Side-chain swaps in a minibinder against a type-4 uracil-DNA glycosylase

The starting design was a 66-residue minibinder with an acidic leading loop and three helices, the second of which lay against the target, a type-4 uracil-DNA glycosylase from Pseudomonadota. All structures and binding effects described here were computed, not measured.

Target sequence: MSKKLINQKTNFDSEFLNSTGSDFIFDENPINRLKNTSNDLKKDLNIQKIDKVKELMDLKEQINSISDCNLKNNSKKMVLGDGNINSPIMIIGEAPGVEEDNSGLTFMGEVGDLLKKMLIAINIEKQNIYTTYAVNFRPPEDRKPNSTEIKRYSQFVQKHISIINPKIIILMGSTAMESLTGLNSKISIERGKWKEVIVKNTNYNVIITFNPSYLLRAPENKKYSWDDLKKIKQRIFELKLSI

Starting design: EEDDEDDEDDEEEEEELIEYEEELEEMLEAFLENPEDFSKDDINFLLFMMSASGSYEEFEKAVKKQ

The two are predicted to dock like this:
Amino acid sequence: MSKKLINQKTNFDSEFLNSTGSDFIFDENPINRLKNTSNDLKKDLNIQKIDKVKELMDLKEQINSISDCNLKNNSKKMVLGDGNINSPIMIIGEAPGVEEDNSGLTFMGEVGDLLKKMLIAINIEKQNIYTTYAVNFRPPEDRKPNSTEIKRYSQFVQKHISIINPKIIILMGSTAMESLTGLNSKISIERGKWKEVIVKNTNYNVIITFNPSYLLRAPENKKYSWDDLKKIKQRIFELKLSI
Amino acid sequence: EEDDEDDEDDEEEEEELIEYEEELEEMLEAFLENPEDFSKDDINFLLFMMSASGSYEEFEKAVKKQ
């Protein structure tokens, strides 16, 4: 057996756990949490988290196995997702930018700061939700992903949704909208409306809103995003979600 | 065509930016005159609207004086 194969397996598992464990609510070492009091309840919760982590590792491997992908070849790191994998709320943005490519985390820098302020405005802390992208690699020069790229990654988005299994999905931007809904219409027409989308035989509550990166460039449109945020807050209340 | 999320022409976009700036100035002025009339949701709205603008630090300081 080659040392390279053994090192690859060990490094892969360590890199995946760092990507999900350090970025998610659970500790870097889930076993330490199993040593706490209330062992039966925490044991059930830890089993659920381990199952999702295993499925996310499989998804990460599937995305990394894409051949002939200019996005993958031009990026430093895949960005899978960030936050609470058991959250009832999942945000899907467009694609990693330069700061996300460097860190492996979602919604960093000025864009991430705006997202945090949007969420705080409706009493949500970013670490209590799950965030990801429609495309998991930074496009060259931060261009928008094209429809071929979106279609290629849409299967992974659907698997991602089925793994996280949220109650509410927030699509931020036209790329995320196209990925999950197939709509190519202008986002100003589609935003702010609750839709039902079926993914792997499960029905999901979906709302479309502007990408925070767009709002940085066109701040006059923040008033429309505020209307969308109020609708999200109302739906959280109606569904009695604990965040 | 760099921004597919924009669905208005340049004339409409300019008018909305002017309206946005005027609305922010009116809200800030109203807050400074009667800060007690503003709920937590109103303040969170203003913090969101002012974010990434040159006025954010001035507004945040005014909120903290409450």
């Amino acid at each position: 057996m080659s040392k390279k194969l053994i090192n690859q397996k060990t490094n892969f598992d360590s890199e995946f756990l760092n990507s999900t464990g350090s970025d998610f609510i659970f500790d870097e070492n889930p076993i330490n949490r199993l040593k706490n009091t209330s062992n039966d309840l925490k044991k059930d919760l830890n089993i659920q988290k381990i199952d999702k982590v295993k499925e996310l590792m499989d998804l990460k491997e599937q995305i990394n196995s894409i051949s002939d992908c200019n996005l993958k070849n031009n990026s430093k790191k895949m960005v899978l997702g960030d936050g609470n994998i058991n959250s009832p709320i999942m945000i899907i943005g467009e694609a990693p930018g330069v700061e996300e490519d460097n860190s492996g985390l979602t919604f960093m820098g000025e864009v991430g700061d705006l997202l945090k302020k949007m969420l705080i405005a409706i009493n949500i802390e970013k670490q209590n939700i799950y965030t990801t992208y429609a495309v998991n690699f930074r496009p060259p020069e931060d261009r928008k992903p094209n429809s071929t790229e979106i279609k290629r990654y849409s299967q992974f988005v659907q698997k991602h949704i089925s793994i996280i299994n949220p109650k509410i999905i927030i699509l931020m931007g036209s790329t995320a909208m196209e990925s999950l809904t197939g709509l190519n219409s202008k986002i100003s027409i589609e935003r702010g409306k609750w839709k039902e989308v079926i993914v792997k035989n499960t029905n999901y509550n979906v709302i479309i809103t502007f990408n925070p990166s767009y709002l940085l460039r066109a701040p006059e449109n923040k008033k429309y995003s505020w209307d969308d945020l109020k609708k999200i807050k109302q739906r959280i209340f109606e569904l009695k979600l604990s965040i | 065509e760099e921004d597919d999320e924009d669905d208005e022409d340049d004339e409409e976009e300019e008018e909305e930016l002017i309206e946005y700036e005027e609305e922010l100035e009116e809200m800030l002025e109203a807050f400074l005159e009667n800060p007690e009339d503003f709920s937590k949701d109103d303040i969170n709205f203003l913090l969101f609207m002012m974010s990434a603008s040159g006025s954010y630090e001035e507004f945040e300081k005014a909120v903290k004086k409450q």

Binder Phe48, on helix 2, sat among target Leu114, Met118, Lys222, Ser225, Trp226 and Leu229. Nearby, binder Phe45 touched target Trp226, binder Ser51 hydrogen-bonded to target Lys222, and binder Tyr56 rested on target Lys117. Helix 1 passed target Pro219 and Glu220, while the leading loop reached target Tyr214.

Round 1 tried Glu16Tyr on helix 1, where the glutamate had grazed target Glu220, Asn221 and Tyr224. Checked in silico, it looked like a downgrade, and the starting design remained the running best. The variant could not be placed reliably, so its contacts offered no explanation.

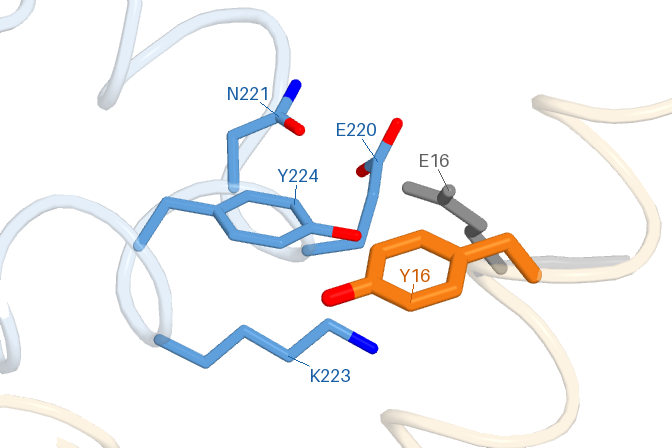
Glu16Tyr, with the old side chain in gray, the new one in orange, and target Glu220, Asn221, Lys223 and Tyr224 in blue. The close-ups each come from a single predicted structure, whose polar contacts are dashed; the text follows the consensus of the predictions, so the two can differ.

Round 2 tried Leu47Asn on helix 2, where the leucine had no lasting target contact. The complex was predicted to be tighter than with the running best, and the swap was kept. In a shifted pose, Asn47 lay against target Lys117, binder Leu17 gained target Tyr224, and binder Tyr20 moved to target Lys223. A polar amide may have suited the lysine's surroundings better than leucine did.

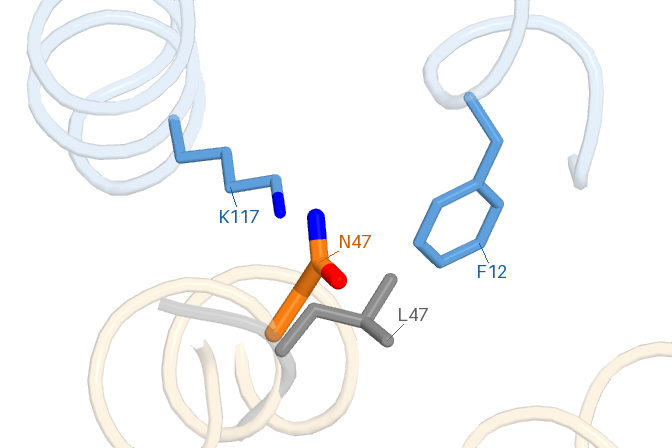
Leu47Asn, with target Phe12 and Lys117.

Round 3 paired Lys40Phe with Asp41Phe on helix 2. Lys40 had no regular partner, and Asp41 had brushed target Asn123 and Lys233. The computed call on binding was strongly unfavorable, and both were dropped. No dependable pose emerged. Two large rings may have fitted poorly at this partly polar edge.

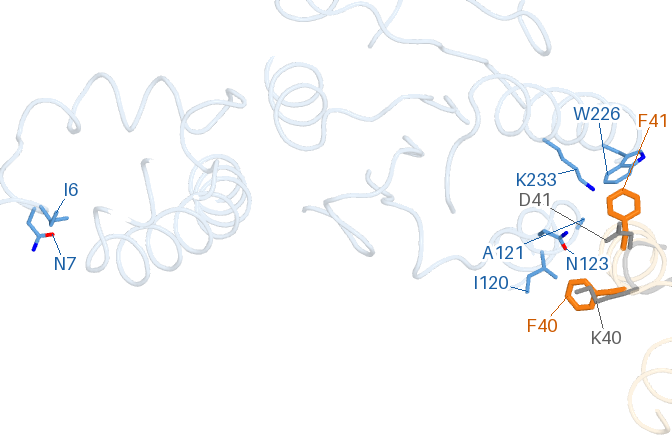
Lys40Phe and Asp41Phe, with target Ile120, Ala121, Asn123 and Lys233.

Round 4 combined Glu5Gln, Glu16Val, Lys40Glu and Asn44Asp. In the leading loop, Glu5 had hydrogen-bonded to the backbone of target Ser174 and touched target Phe210 and Tyr214. Glu16 had skimmed target Lys223 and Tyr224, Lys40 had been free, and Asn44 on helix 2 had met target Ile120. Predicted affinity fell sharply, and the set was discarded. With no settled pose, the loss could not be traced to any one swap.

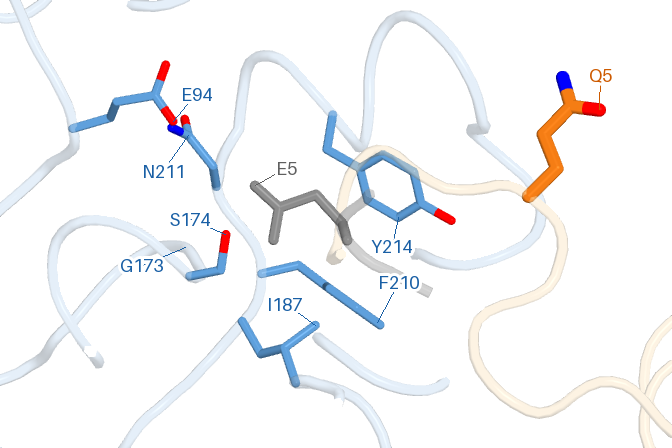
Glu5Gln, with target Ser174, Phe210 and Tyr214.

Round 5 put Asp3Phe and Asp4Phe in the leading loop, where Asp3 had rested on target Tyr214 and Asp4 had just reached target Lys144 and Ser174. The pair roughly matched the running best in the prediction and was not adopted. The pose moved, but neither ring found a lasting partner, which probably explained the lack of gain.

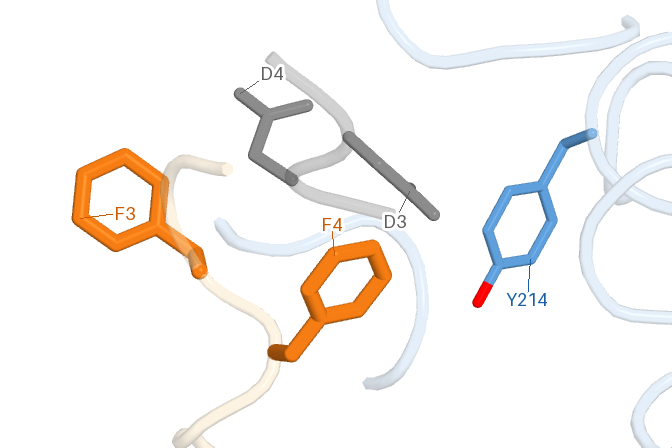
Asp3Phe and Asp4Phe, with target Tyr214.

Round 6 tried Tyr56Val on helix 3, where the tyrosine had hydrogen-bonded to target Lys117. In silico this looked like a large downgrade, so Tyr56 stayed. The variant had no trustworthy pose. Valine, short and without a hydroxyl, presumably could not replace the link to the lysine.

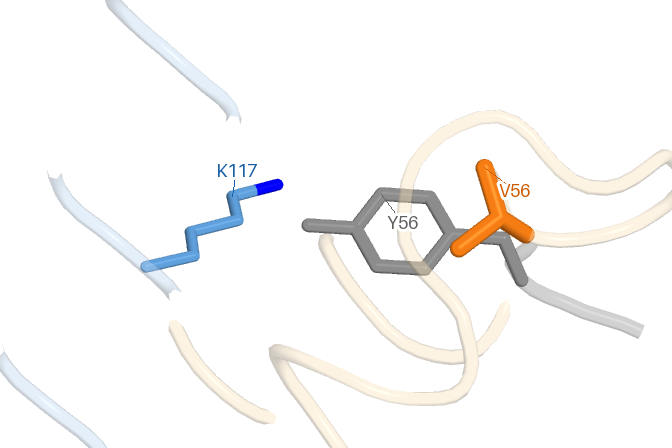
Tyr56Val, with target Lys117.

Round 7 tried Phe48Tyr. The phenylalanine had nestled among target Leu114, Lys117, Met118, Lys222, Trp226 and Leu229, with its backbone hydrogen-bonded to Lys222. The modelled complex was likely tighter, and the variant became the running best. The pose shifted, and Tyr48 kept those contacts except Leu229 while adding a hydrogen bond to the backbone of target Lys222. The hydroxyl seemed to supply a polar anchor at little cost to ring packing.

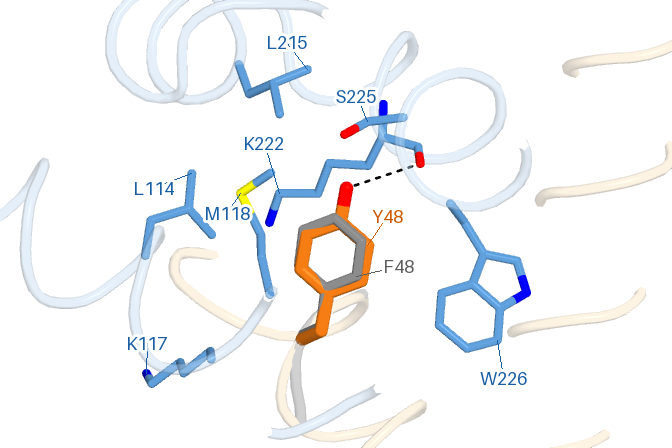
Phe48Tyr, with target Leu114, Met118, Lys222 and Trp226.

Round 8 tried Tyr48Leu, replacing the ring that had occupied that pocket and bonded to target Lys222. The predicted effect on binding was strongly unfavorable, and Tyr48 was retained. No reliable placement was found. Since phenylalanine and tyrosine had both fitted here, the pocket appeared to need an aromatic ring's size and shape as well as hydrophobicity.

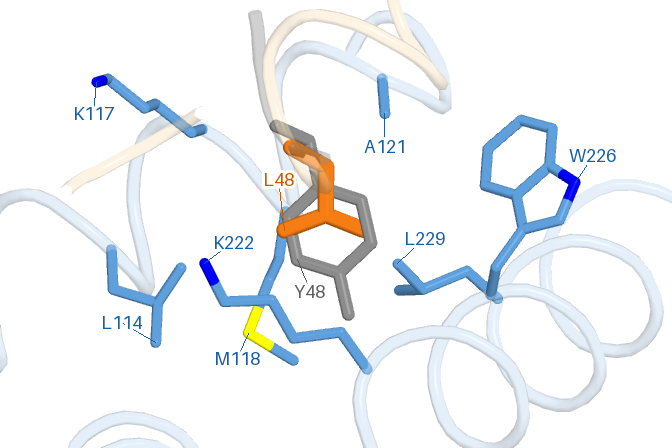
Tyr48Leu, with target Leu114, Met118, Lys222 and Trp226.

Round 9 tried Asn47Ser, where the asparagine had leaned on target Lys117. Expected affinity decreased, and Asn47 stayed. Serine only grazed the lysine, suggesting that a polar group here also needed enough reach.

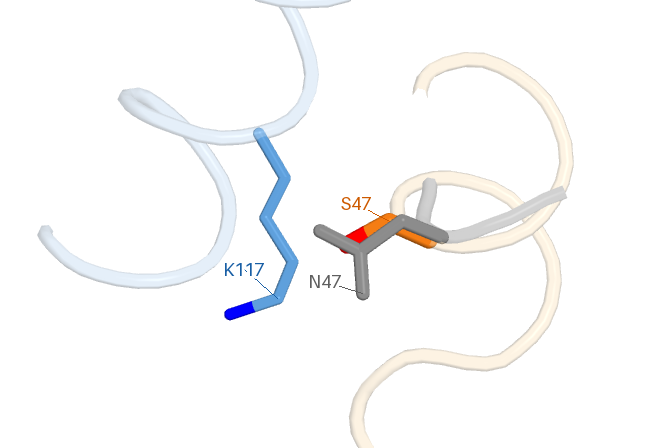
Asn47Ser, with target Lys117.

Round 10 combined Glu5Tyr and Tyr20Phe. Glu5 by then had no stable contact, and Tyr20 on helix 1 had lain against target Lys223. The pair outperformed the running best computationally and was carried forward. In a shifted pose, Tyr5 met target Tyr214 and Phe20 stayed on Lys223. Binder Met49 gained target Trp226, and binder Ser51 moved its side-chain hydrogen bond from target Lys222 to Lys117. The added packing may have helped, though neither swap was tested alone.

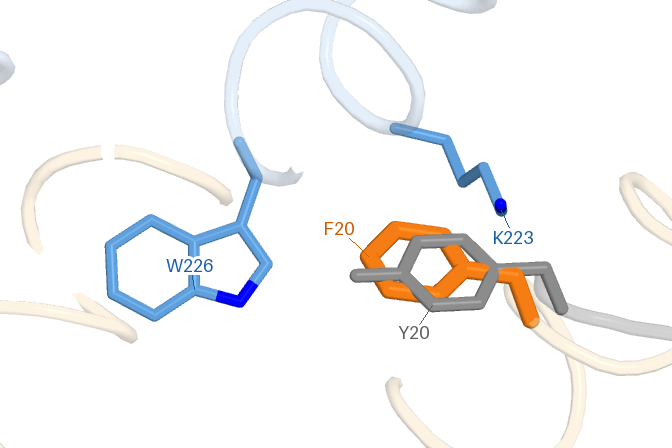
Tyr20Phe, with target Lys223 and Trp226.

Round 11 tried Phe20Asp, replacing the ring that had rested on target Lys223. The calculation showed a large downgrade, so Phe20 remained. Asp20 formed a salt bridge with that lysine, but binder Tyr48 lost a hydrogen bond to target Ser225, binder Met49 left target Trp226, and binder Ser51 switched back to target Lys222. A charge pair apparently could not substitute for the ring's broad surface.

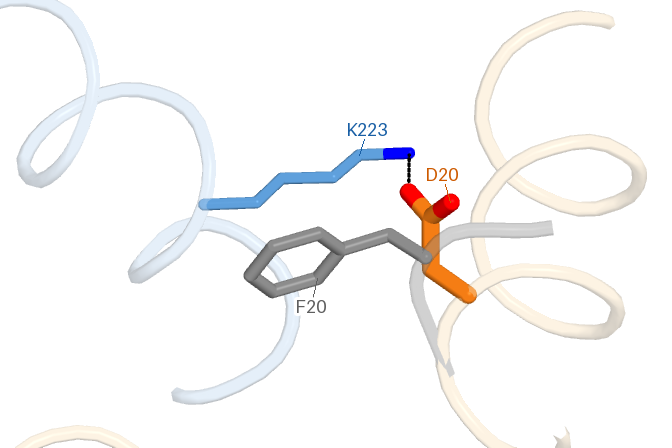
Phe20Asp, with target Lys223.

Round 12 paired Glu1Ser with Phe20Met. Glu1, at the loop's tip, had brushed target Arg217, while Phe20 had been on target Lys223. The complex was predicted to be much looser, and neither swap was kept. The pose shifted, leaving Ser1 free and Met20 on target Pro219 and Glu220, while binder Tyr48 lost hydrogen bonds to target Lys222 and Ser225. This fitted a preference for a ring at position 20, although Glu1Ser may have contributed.

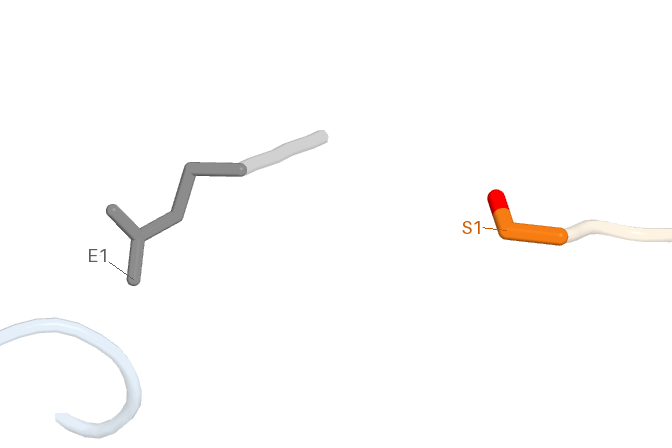
Glu1Ser, with no target residue near enough to draw.

Round 13 combined Asn47Tyr and Ser51Val. Both old residues had touched target Lys117, and Ser51, in the loop after helix 2, had hydrogen-bonded to it and, through its backbone, to target Lys222. The computed verdict was strongly unfavorable, and the pair was dropped. No convincing pose resulted. Crowding around Lys117 and loss of the serine hydroxyl were both plausible causes.

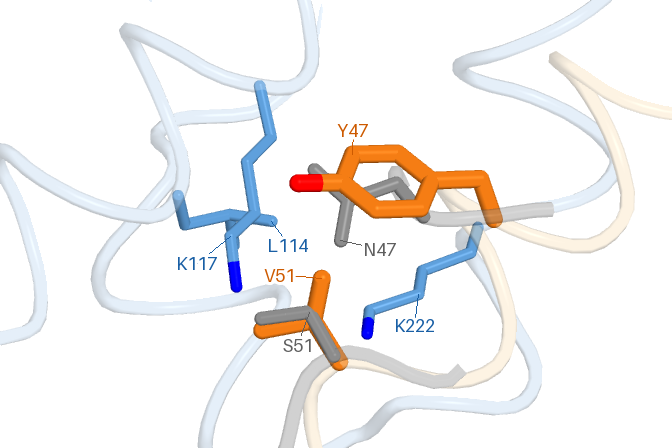
Asn47Tyr and Ser51Val, with target Leu114, Lys117 and Lys222.

Round 14 paired Glu13Ala on helix 1 with Asp42Glu on helix 2. Glu13 had skimmed target Tyr224, and Asp42 had no regular partner. Predicted affinity increased, and both swaps joined the running best. The pose shifted, and the Ala13 backbone hydrogen-bonded to target Tyr224, while Glu42 made no lasting contact. The small alanine may have let helix 1 settle closer, but its effect was not isolated.

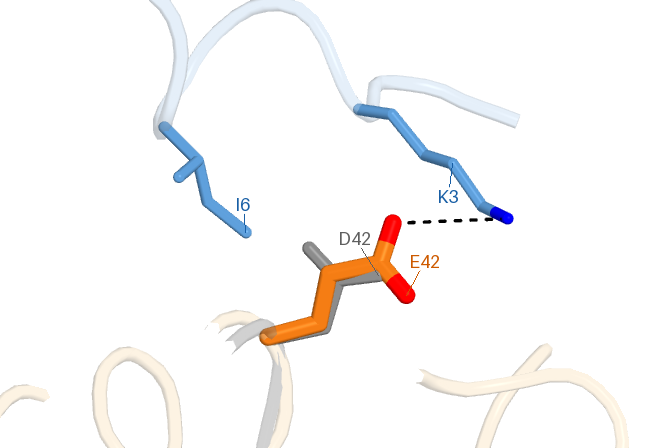
Asp42Glu, with target Lys3 and Ile6.

Round 15 combined Asp4Glu, Asp6Thr, Glu23Leu and Phe38Tyr. Asp4 had lightly touched target Ser174, Tyr214 and Arg217, and the others had no persistent contacts. The set outperformed the running best in the prediction and was adopted. Leu23 on helix 1 met target Lys9 and Thr10, and Tyr38 in the following loop met target Lys3. Glu4 only grazed target Ile187 and Tyr214, as Thr6 did target Lys186. In the shifted pose, binder Leu17 and Phe20 left target Lys223 for Pro219. Engaging the target's N-terminal segment may have driven the gain, though the credit belonged to the whole set.

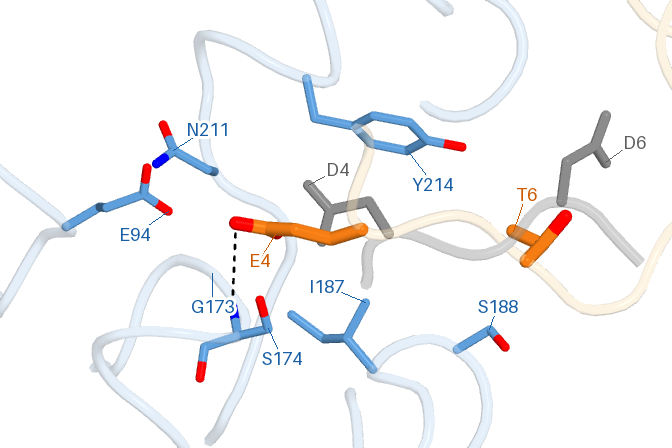
Asp4Glu and Asp6Thr, with target Ser174, Ile187 and Tyr214.

Round 16 tried Glu36Lys in the loop before helix 2, where the glutamate had no steady partner. Checked in silico, it looked like a wash, and Glu36 stayed. The lysine found no partner either, probably leaving the reversed charge little to act on.

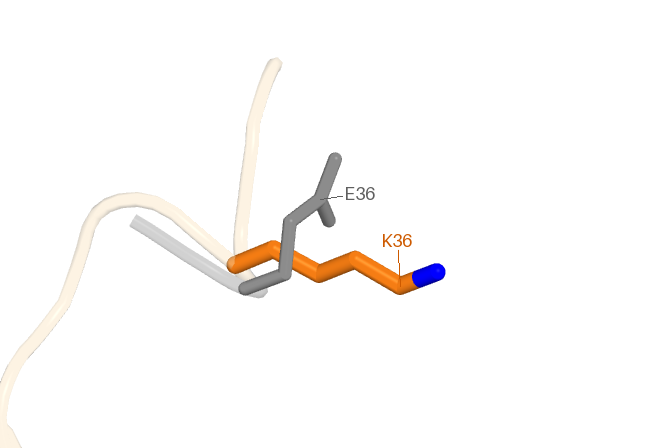
Glu36Lys, with no target residue near enough to draw.

The overall best was the round 15 design, which had a confidently modelled interface and was predicted to bind far better than the start. It carried Asp4Glu, Glu5Tyr, Asp6Thr, Glu13Ala, Tyr20Phe, Glu23Leu, Phe38Tyr, Asp42Glu, Leu47Asn and Phe48Tyr.

Final design: EEDEYTDEDDEEAEEELIEFEELLEEMLEAFLENPEDYSKDEINFLNYMMSASGSYEEFEKAVKKQ

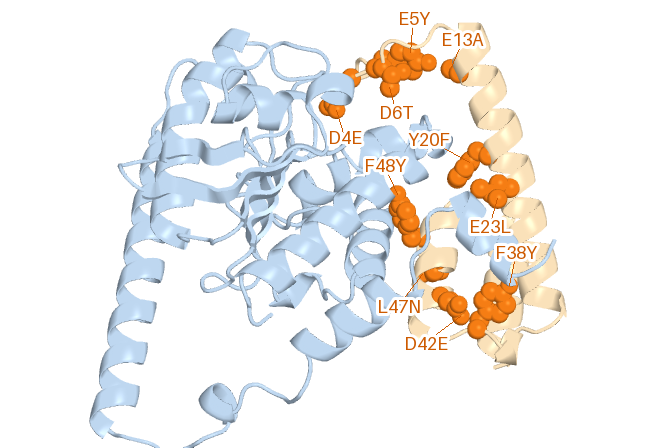
The whole final complex, with the target in pale blue, the binder in pale orange, and side chains that differ from the start as orange spheres.

The predictions favored an interface centered on an aromatic ring at binder position 48, preferably tyrosine, lying against target Leu114 and Met118 and bonding to the backbone of target Lys222. Around target Lys117, they favored the binder's Asn47 amide, small polar Ser51 and long, hydrogen-bonding Tyr56. On helix 1 they favored a ring at position 20 and, as part of a pair, alanine at 13. The best model also held the target's N-terminal segment through hydrophobic or aromatic binder residues Leu23, Met27, Tyr38 and Phe45, with salt bridges from binder Glu26 to target Lys9 and binder Glu42 to target Lys3, although none of these contacts was tested alone.

The predictions argued against removing the rings at binder positions 20, 48 and 56, shortening Asn47, or placing tyrosine at 16. They also disfavored paired phenylalanines at 40 and 41, and bulkier residues at 47 and 51 together. Rings at 3 and 4 and a charge reversal at 36 brought no expected benefit.